The starting design is an 89-residue minibinder against the ribosomal N-acetyltransferase YdaF from Pseudomonadota. All structures and binding outcomes here are computed predictions, with no experimental measurement behind them.

Target sequence: MIGSVGLFKWNPGWRCCTLGYELARSRQGQGLMSEALRAALAWGFKHMALNRIEAQVHPDNQASLTLLERLGFKVEGRARQAGFWLGRYQDLVNLSLLREESALAAAV

Starting design: SDEEAEEAMDNEEFKEDEIVFLPGPYAPLSLYIGPEGLHLEAALNLSLFASLLRRLVAADDMEEMKEAVREFRDENREELREGARELRQ

In silico complex, binder last:
């Protein structure tokens, strides 16, 4: 039951930031993680006045891609060699969530 | 020790533009809110995690957020205490 959520790389002038999180392993934990992510995004829209929240996900991480899509994120592209880990450069899928498209911003 | 964990649970730092909730070295849940953004981490209990965030969303300003964190801590003290014991092992 381990998880984390962060909103970081905040640019208050452009009203954007990056969402980071660590998924729980169990199905029950993933449901609770989805609930926590919804709350964190609503918090960012309300209290950081965000217009845009970005995420980057490894292309093989289907659980995260599915979850972000359910949260309303849209894929913007695949950034070549945008990350480095396990001793090599790796591609990252870029996604974003806009304030005007999000029910989470309306709920706050 | 358990006494140190108890004192750390009551020991948080609330500045005018920051909230830091890190109740001890074996914290089952930690929170930072400040000028750079938000970070929340849960070691054991994602329900507490989601509950804290929902309270923070409902708050209207920083002072209400500080009160929400204090209320959350007090309402969940036993669960946080048990979580700290489990992590210490």

The binder's third strand pairs with a target strand, with backbone hydrogen bonds from Leu38, Leu40 and Ala42 to target Leu7, Val5 and Gly3. Its third helix lays Leu46, Phe49, Ala50, Leu53 and Val57 along an alanine-rich helical face of the target. The following loop meets target Lys46 and His47, while binder Ile33, Leu38 and Met65 gather around target Trp43.

## Design 1: F49Y and A58W

The predicted call on F49Y with A58W is reduced binding. Binder Phe49 sits between the target's strand (Gly3 to Val5) and its helical Met33 and Ala36, while Ala58 only grazes target Lys46. Both substitutions add bulk and may crowd the interface, but the variant cannot be placed reliably, and neither can be blamed alone.

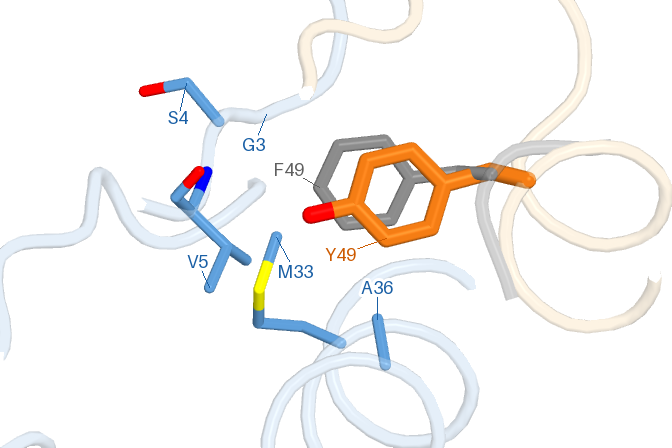
F49Y beside target Gly3, Ser4, Val5, Met33 and Ala36, with the old side chain gray, the new one orange and target residues blue. Throughout, dashed lines are the polar contacts of just the one model drawn; the text goes by what most predictions agree on, which may be fewer bonds.

## Design 2: L38I and L46K

Per the model, L38I with L46K probably impairs recognition severely. Binder Leu38 pairs with target Leu7 and leans on Trp43, and Leu46 rests against target Gly29, Leu32 and Met33. No dependable pose emerges for the variant. A charge on that nonpolar patch is a plausible cost, though isoleucine may contribute. The start remains the running best.

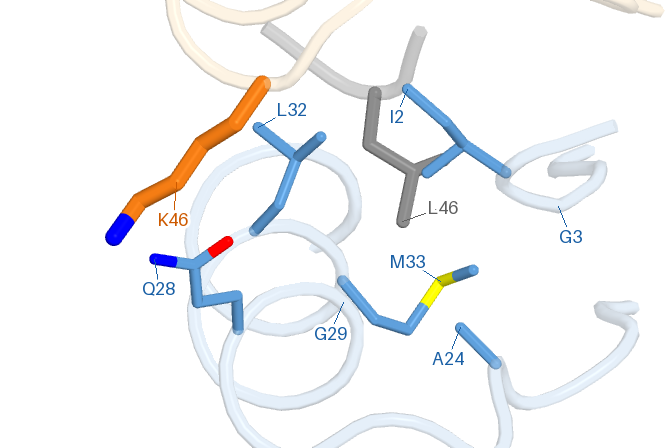
L46K among target residues including Ile2, Gly29, Leu32 and Met33.

## Design 3: L40I and L44T

The pair L40I and L44T is classed as affinity-enhancing in the prediction. Binder Ile40 keeps the backbone hydrogen bond to target Val5 and adds side-chain packing against it. In the binder's loop, Leu44 brushes target Met1, whereas Thr44 has no lasting contact. Beta-branched isoleucine suits a strand and may explain the gain, but neither substitution is tested alone. Both carry forward.

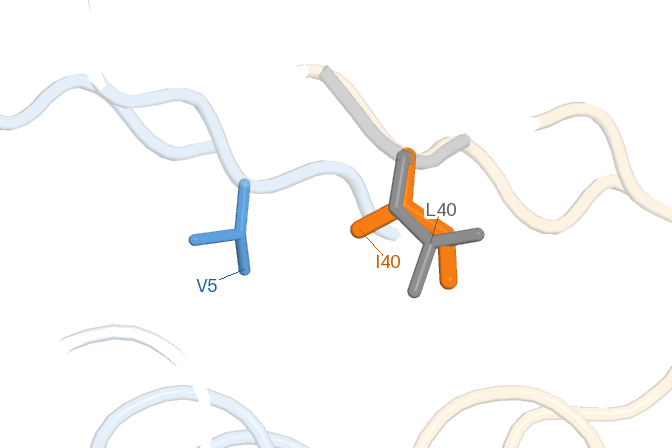
L40I next to target Val5.

## Design 4: L53F

What L53F does to predicted binding is weaken it sharply. Binder Leu53 lies over target Ala36, Ala39 and Ala40. Phenylalanine keeps these contacts and reaches target Val5, but its neighbours give way: Phe49 loses target Gly3, Ala50 loses target Ala36, and Leu56 loses its backbone hydrogen bond to target His47. The ring seems too bulky for the helices to sit properly together.

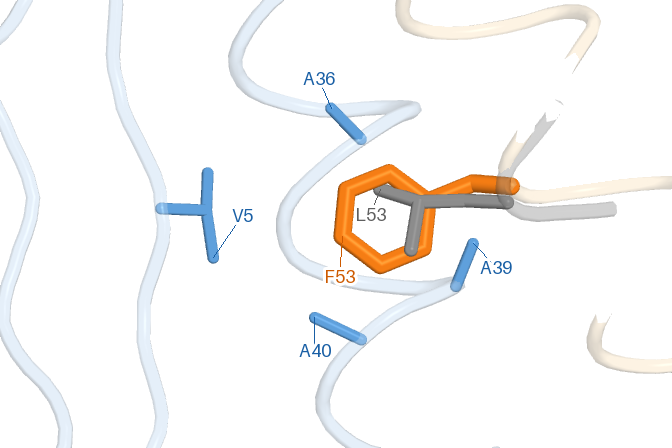
L53F against target Val5, Ala36, Ala39 and Ala40.

## Design 5: E36D

If you make E36D in this binder, modelled binding goes down. Glu36, in a binder loop, skims target Leu7 through Trp10. Aspartate holds the same charge on a shorter arm and skims target Leu7, Trp10 and Met48. Such faint contacts do not explain the loss.

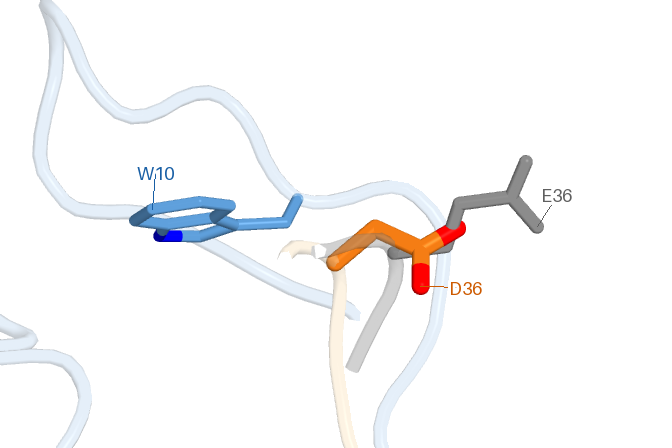
E36D near target Trp10.

## Design 6: L46K

For L46K alone, the predicted call is reduced binding. Binder Lys46 still meets target Gly29 and Leu32, but trades Met33 for Ile2. Further along the binder helix, Phe49, Ala50 and Leu53 lose target Gly3, Ala36 and Ala40, respectively. This suggests that accommodating a charge on the nonpolar patch unsettles the helix's fit.

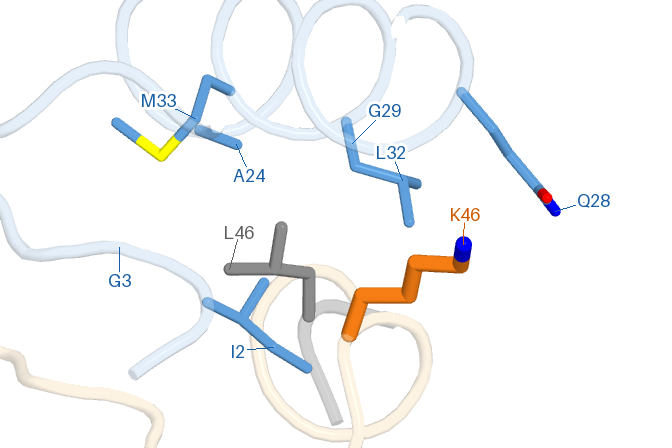
L46K with nearby target residues, including Ile2, Gly29, Leu32 and Met33.

## Design 7: A59Y

According to the model, A59Y probably impairs recognition of the target. This binder loop residue hydrogen-bonds to target Lys46 and His47 through its backbone, as either alanine or tyrosine. The ring gains no packing, and binder Leu56 loses its hydrogen bond to His47, perhaps because the extra bulk shifts the end of the helix.

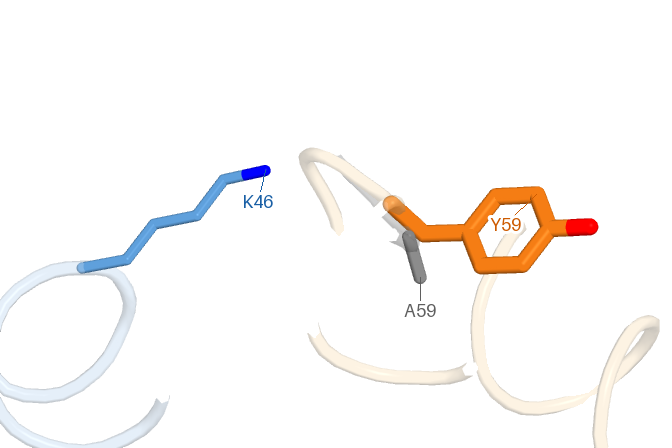
A59Y beside target Lys46.

## Design 8: A50V

The computed classification for A50V is affinity-enhancing. In the running best, binder Ala50 contacts only target Ala36. Valine also reaches target Leu32 and Glu35, so its added methyl groups appear to fill spare room between the helices. A50V carries forward.

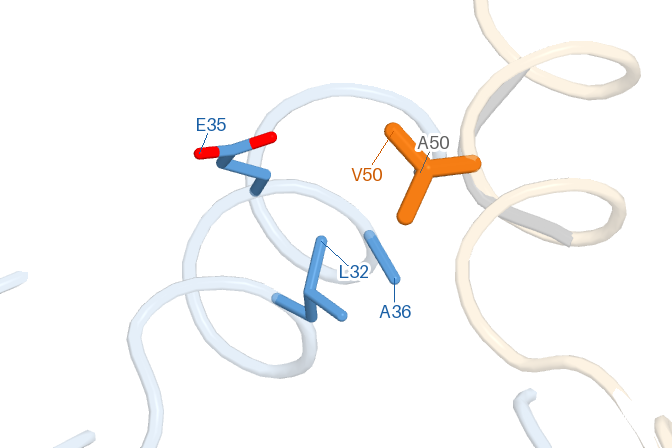
A50V against target Leu32, Glu35 and Ala36.

## Design 9: L53K

The expected effect of L53K is to weaken binding greatly. Binder Leu53 covers target Ala36 and Ala39 in the running best, and the lysine variant yields no trustworthy pose. Alanines offer nothing to offset a buried charge, which is the likely difficulty.

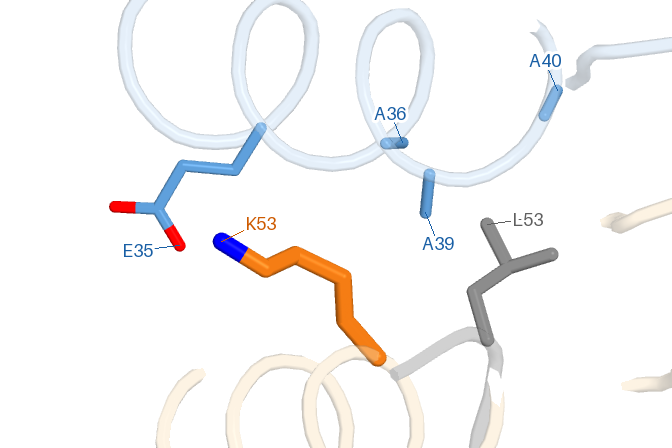
L53K near target Glu35, Ala36, Ala39 and Ala40.

## Design 10: F49M

Make F49M, and predicted binding goes up by a wide margin. Binder Phe49 touches target Gly3, Ser4, Val5 and Ala36. Methionine retains only Ser4 and Ala36, and binder Leu38 loses its packing against target Leu7, so the contacts alone do not account for the gain. A slimmer, flexible side chain may fit between the target's strand and helix with less strain than a ring. F49M joins the running best.

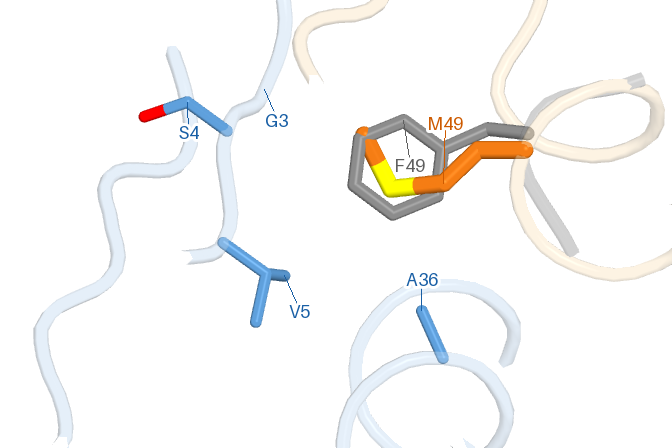
F49M among target Gly3, Ser4, Val5 and Ala36.

## Design 11: D60W

The prediction for D60W is essentially no effect on binding. Asp60, in a binder loop, forms a salt bridge with target Lys46, while tryptophan gives it up and just grazes target His47. The bridge seems dispensable, as ion pairs open to water often are. The running best keeps Asp60.

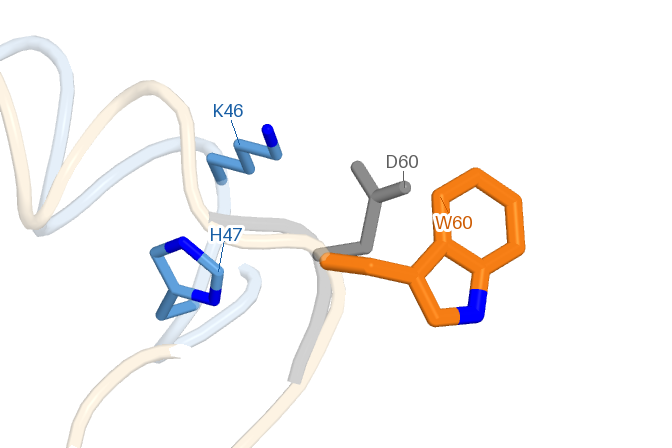
D60W beside target Lys46 and His47.

## Design 12: L38M

Per the model, L38M probably leaves recognition intact. Binder Met38 preserves the backbone bond to target Leu7 and the contact with Trp43, and adds packing against Gly6 and Leu7. Binder His39 also picks up target Phe8, and Leu46 picks up target Met33. The broader contact brings no clear benefit, so Leu38 stays.

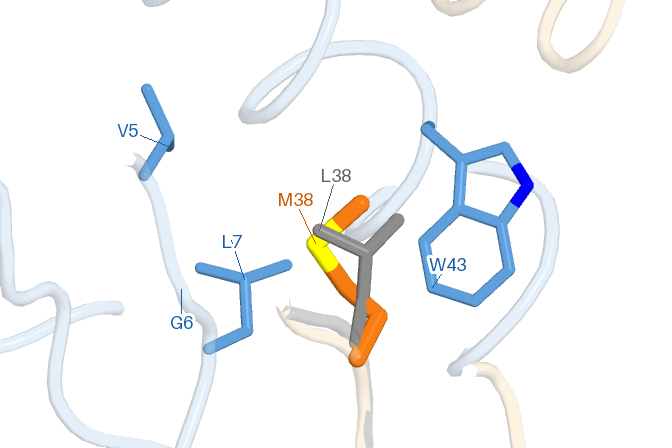
L38M with target Val5, Gly6, Leu7 and Trp43.

## Design 13: A5D

A5D is classed as affinity-neutral in the prediction. The position lies in the binder's first helix, where neither alanine nor aspartate keeps in contact with the target, which probably explains the tolerance. The substitution is not kept.

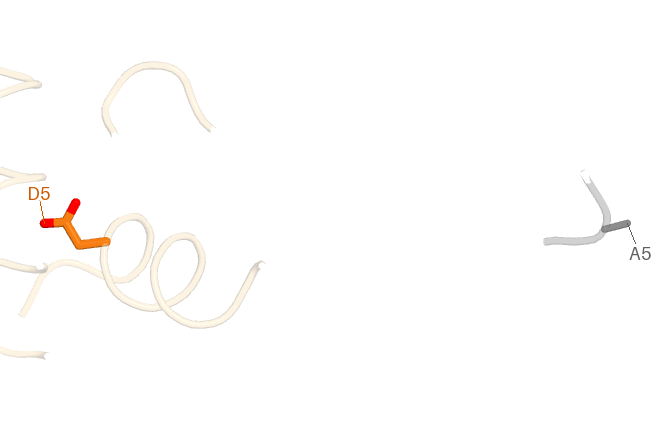
A5D, with the old binder overlaid on the new pose and no target residue near enough to draw.

## Design 14: E41D and R54K

What E41D and R54K do to modelled binding is leave it much as it is. On the binder strand, Glu41 lies against target Met1 and Ser4, while the shorter aspartate only brushes these and Gly3. On the helix, Lys54 maintains arginine's salt bridge to target Glu35, though Leu53 loses target Ala39. Both substitutions conserve charge, which may limit their effect. Neither carries forward.

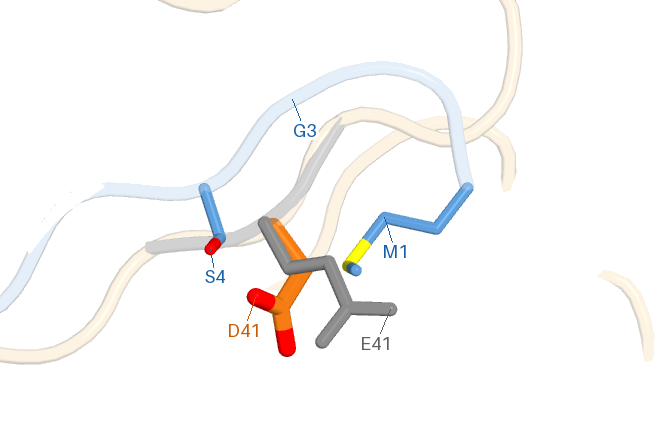
E41D near target Met1, Gly3 and Ser4.

## Design 15: E7F and S47E

If you make E7F and S47E together, predicted binding stays about level. Binder position 7, in the first helix, has no stable target contact either way. In the third helix, Glu47 settles against target Leu32, which serine scarcely reaches, but this apparently adds little. The running best is unchanged.

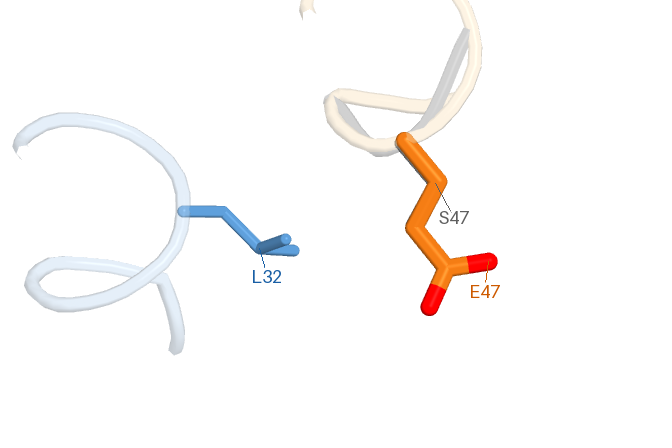
S47E beside target Leu32.

## Design 16: E41M

The predicted call on E41M is little change in binding. On the binder strand, methionine lies against target Met1 and Ser4 just as glutamate does, suggesting that the charge is unimportant here. Glu41 stays.

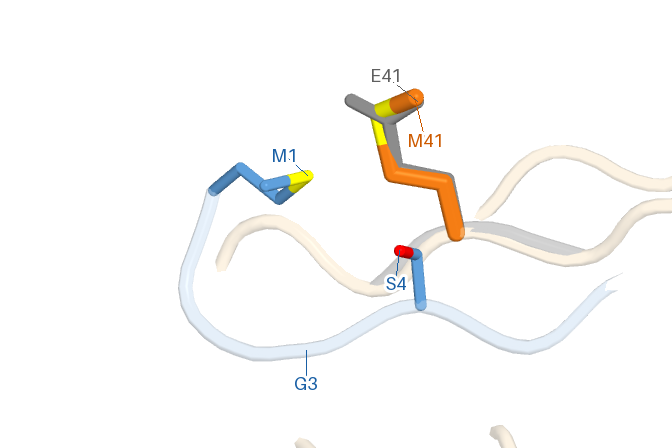
E41M near target Met1, Gly3 and Ser4.

## The best design

Design 10 is the best overall, carrying L40I, L44T, F49M and A50V. Its predicted binding is far better than the start's, and its interface is modelled with confidence.

Final sequence: SDEEAEEAMDNEEFKEDEIVFLPGPYAPLSLYIGPEGLHIEAATNLSLMVSLLRRLVAADDMEEMKEAVREFRDENREELREGARELRQ

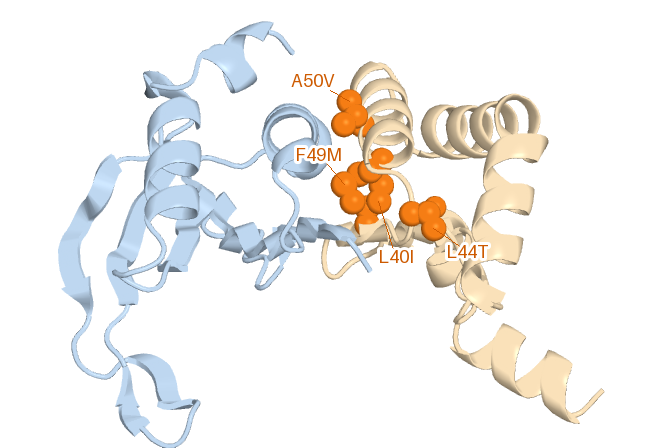
The whole final complex, with the target pale blue, the binder pale orange and side chains that differ from the start as orange spheres.

## What YdaF wants from a binder

The predictions favor a paired strand beside a closely fitted nonpolar helix. Binder positions 38, 40 and 42 supply the backbone pairing. Leucine or methionine serves at 38, and isoleucine at 40 is favored in company with Thr44. Binder Ile33, Leu38, Val57 and Met65 provide nonpolar cover for target Trp43, though of these only position 38 is varied.

On the helix, the favored side chains are aliphatic and sized to their sites: leucine at 46, methionine at 49, valine at 50 and leucine at 53. Beyond them, the backbone of binder residues 56, 57 and 59 bonds to target Lys46 and His47, with small alanine preferred to tyrosine at 59. Arginine or lysine at 54 can pair with target Glu35, and binder positions 5, 7, 41, 47 and 60 tolerate the substitutions tried.

The predictions argue against lysine at 46, tyrosine at 59 and, for unclear reasons, aspartate at 36, as well as the pairs F49Y with A58W and L38I with L46K. The heaviest predicted penalties for a single substitution come at binder position 53, where neither phenylalanine's ring nor lysine's charge suits the target's alanines.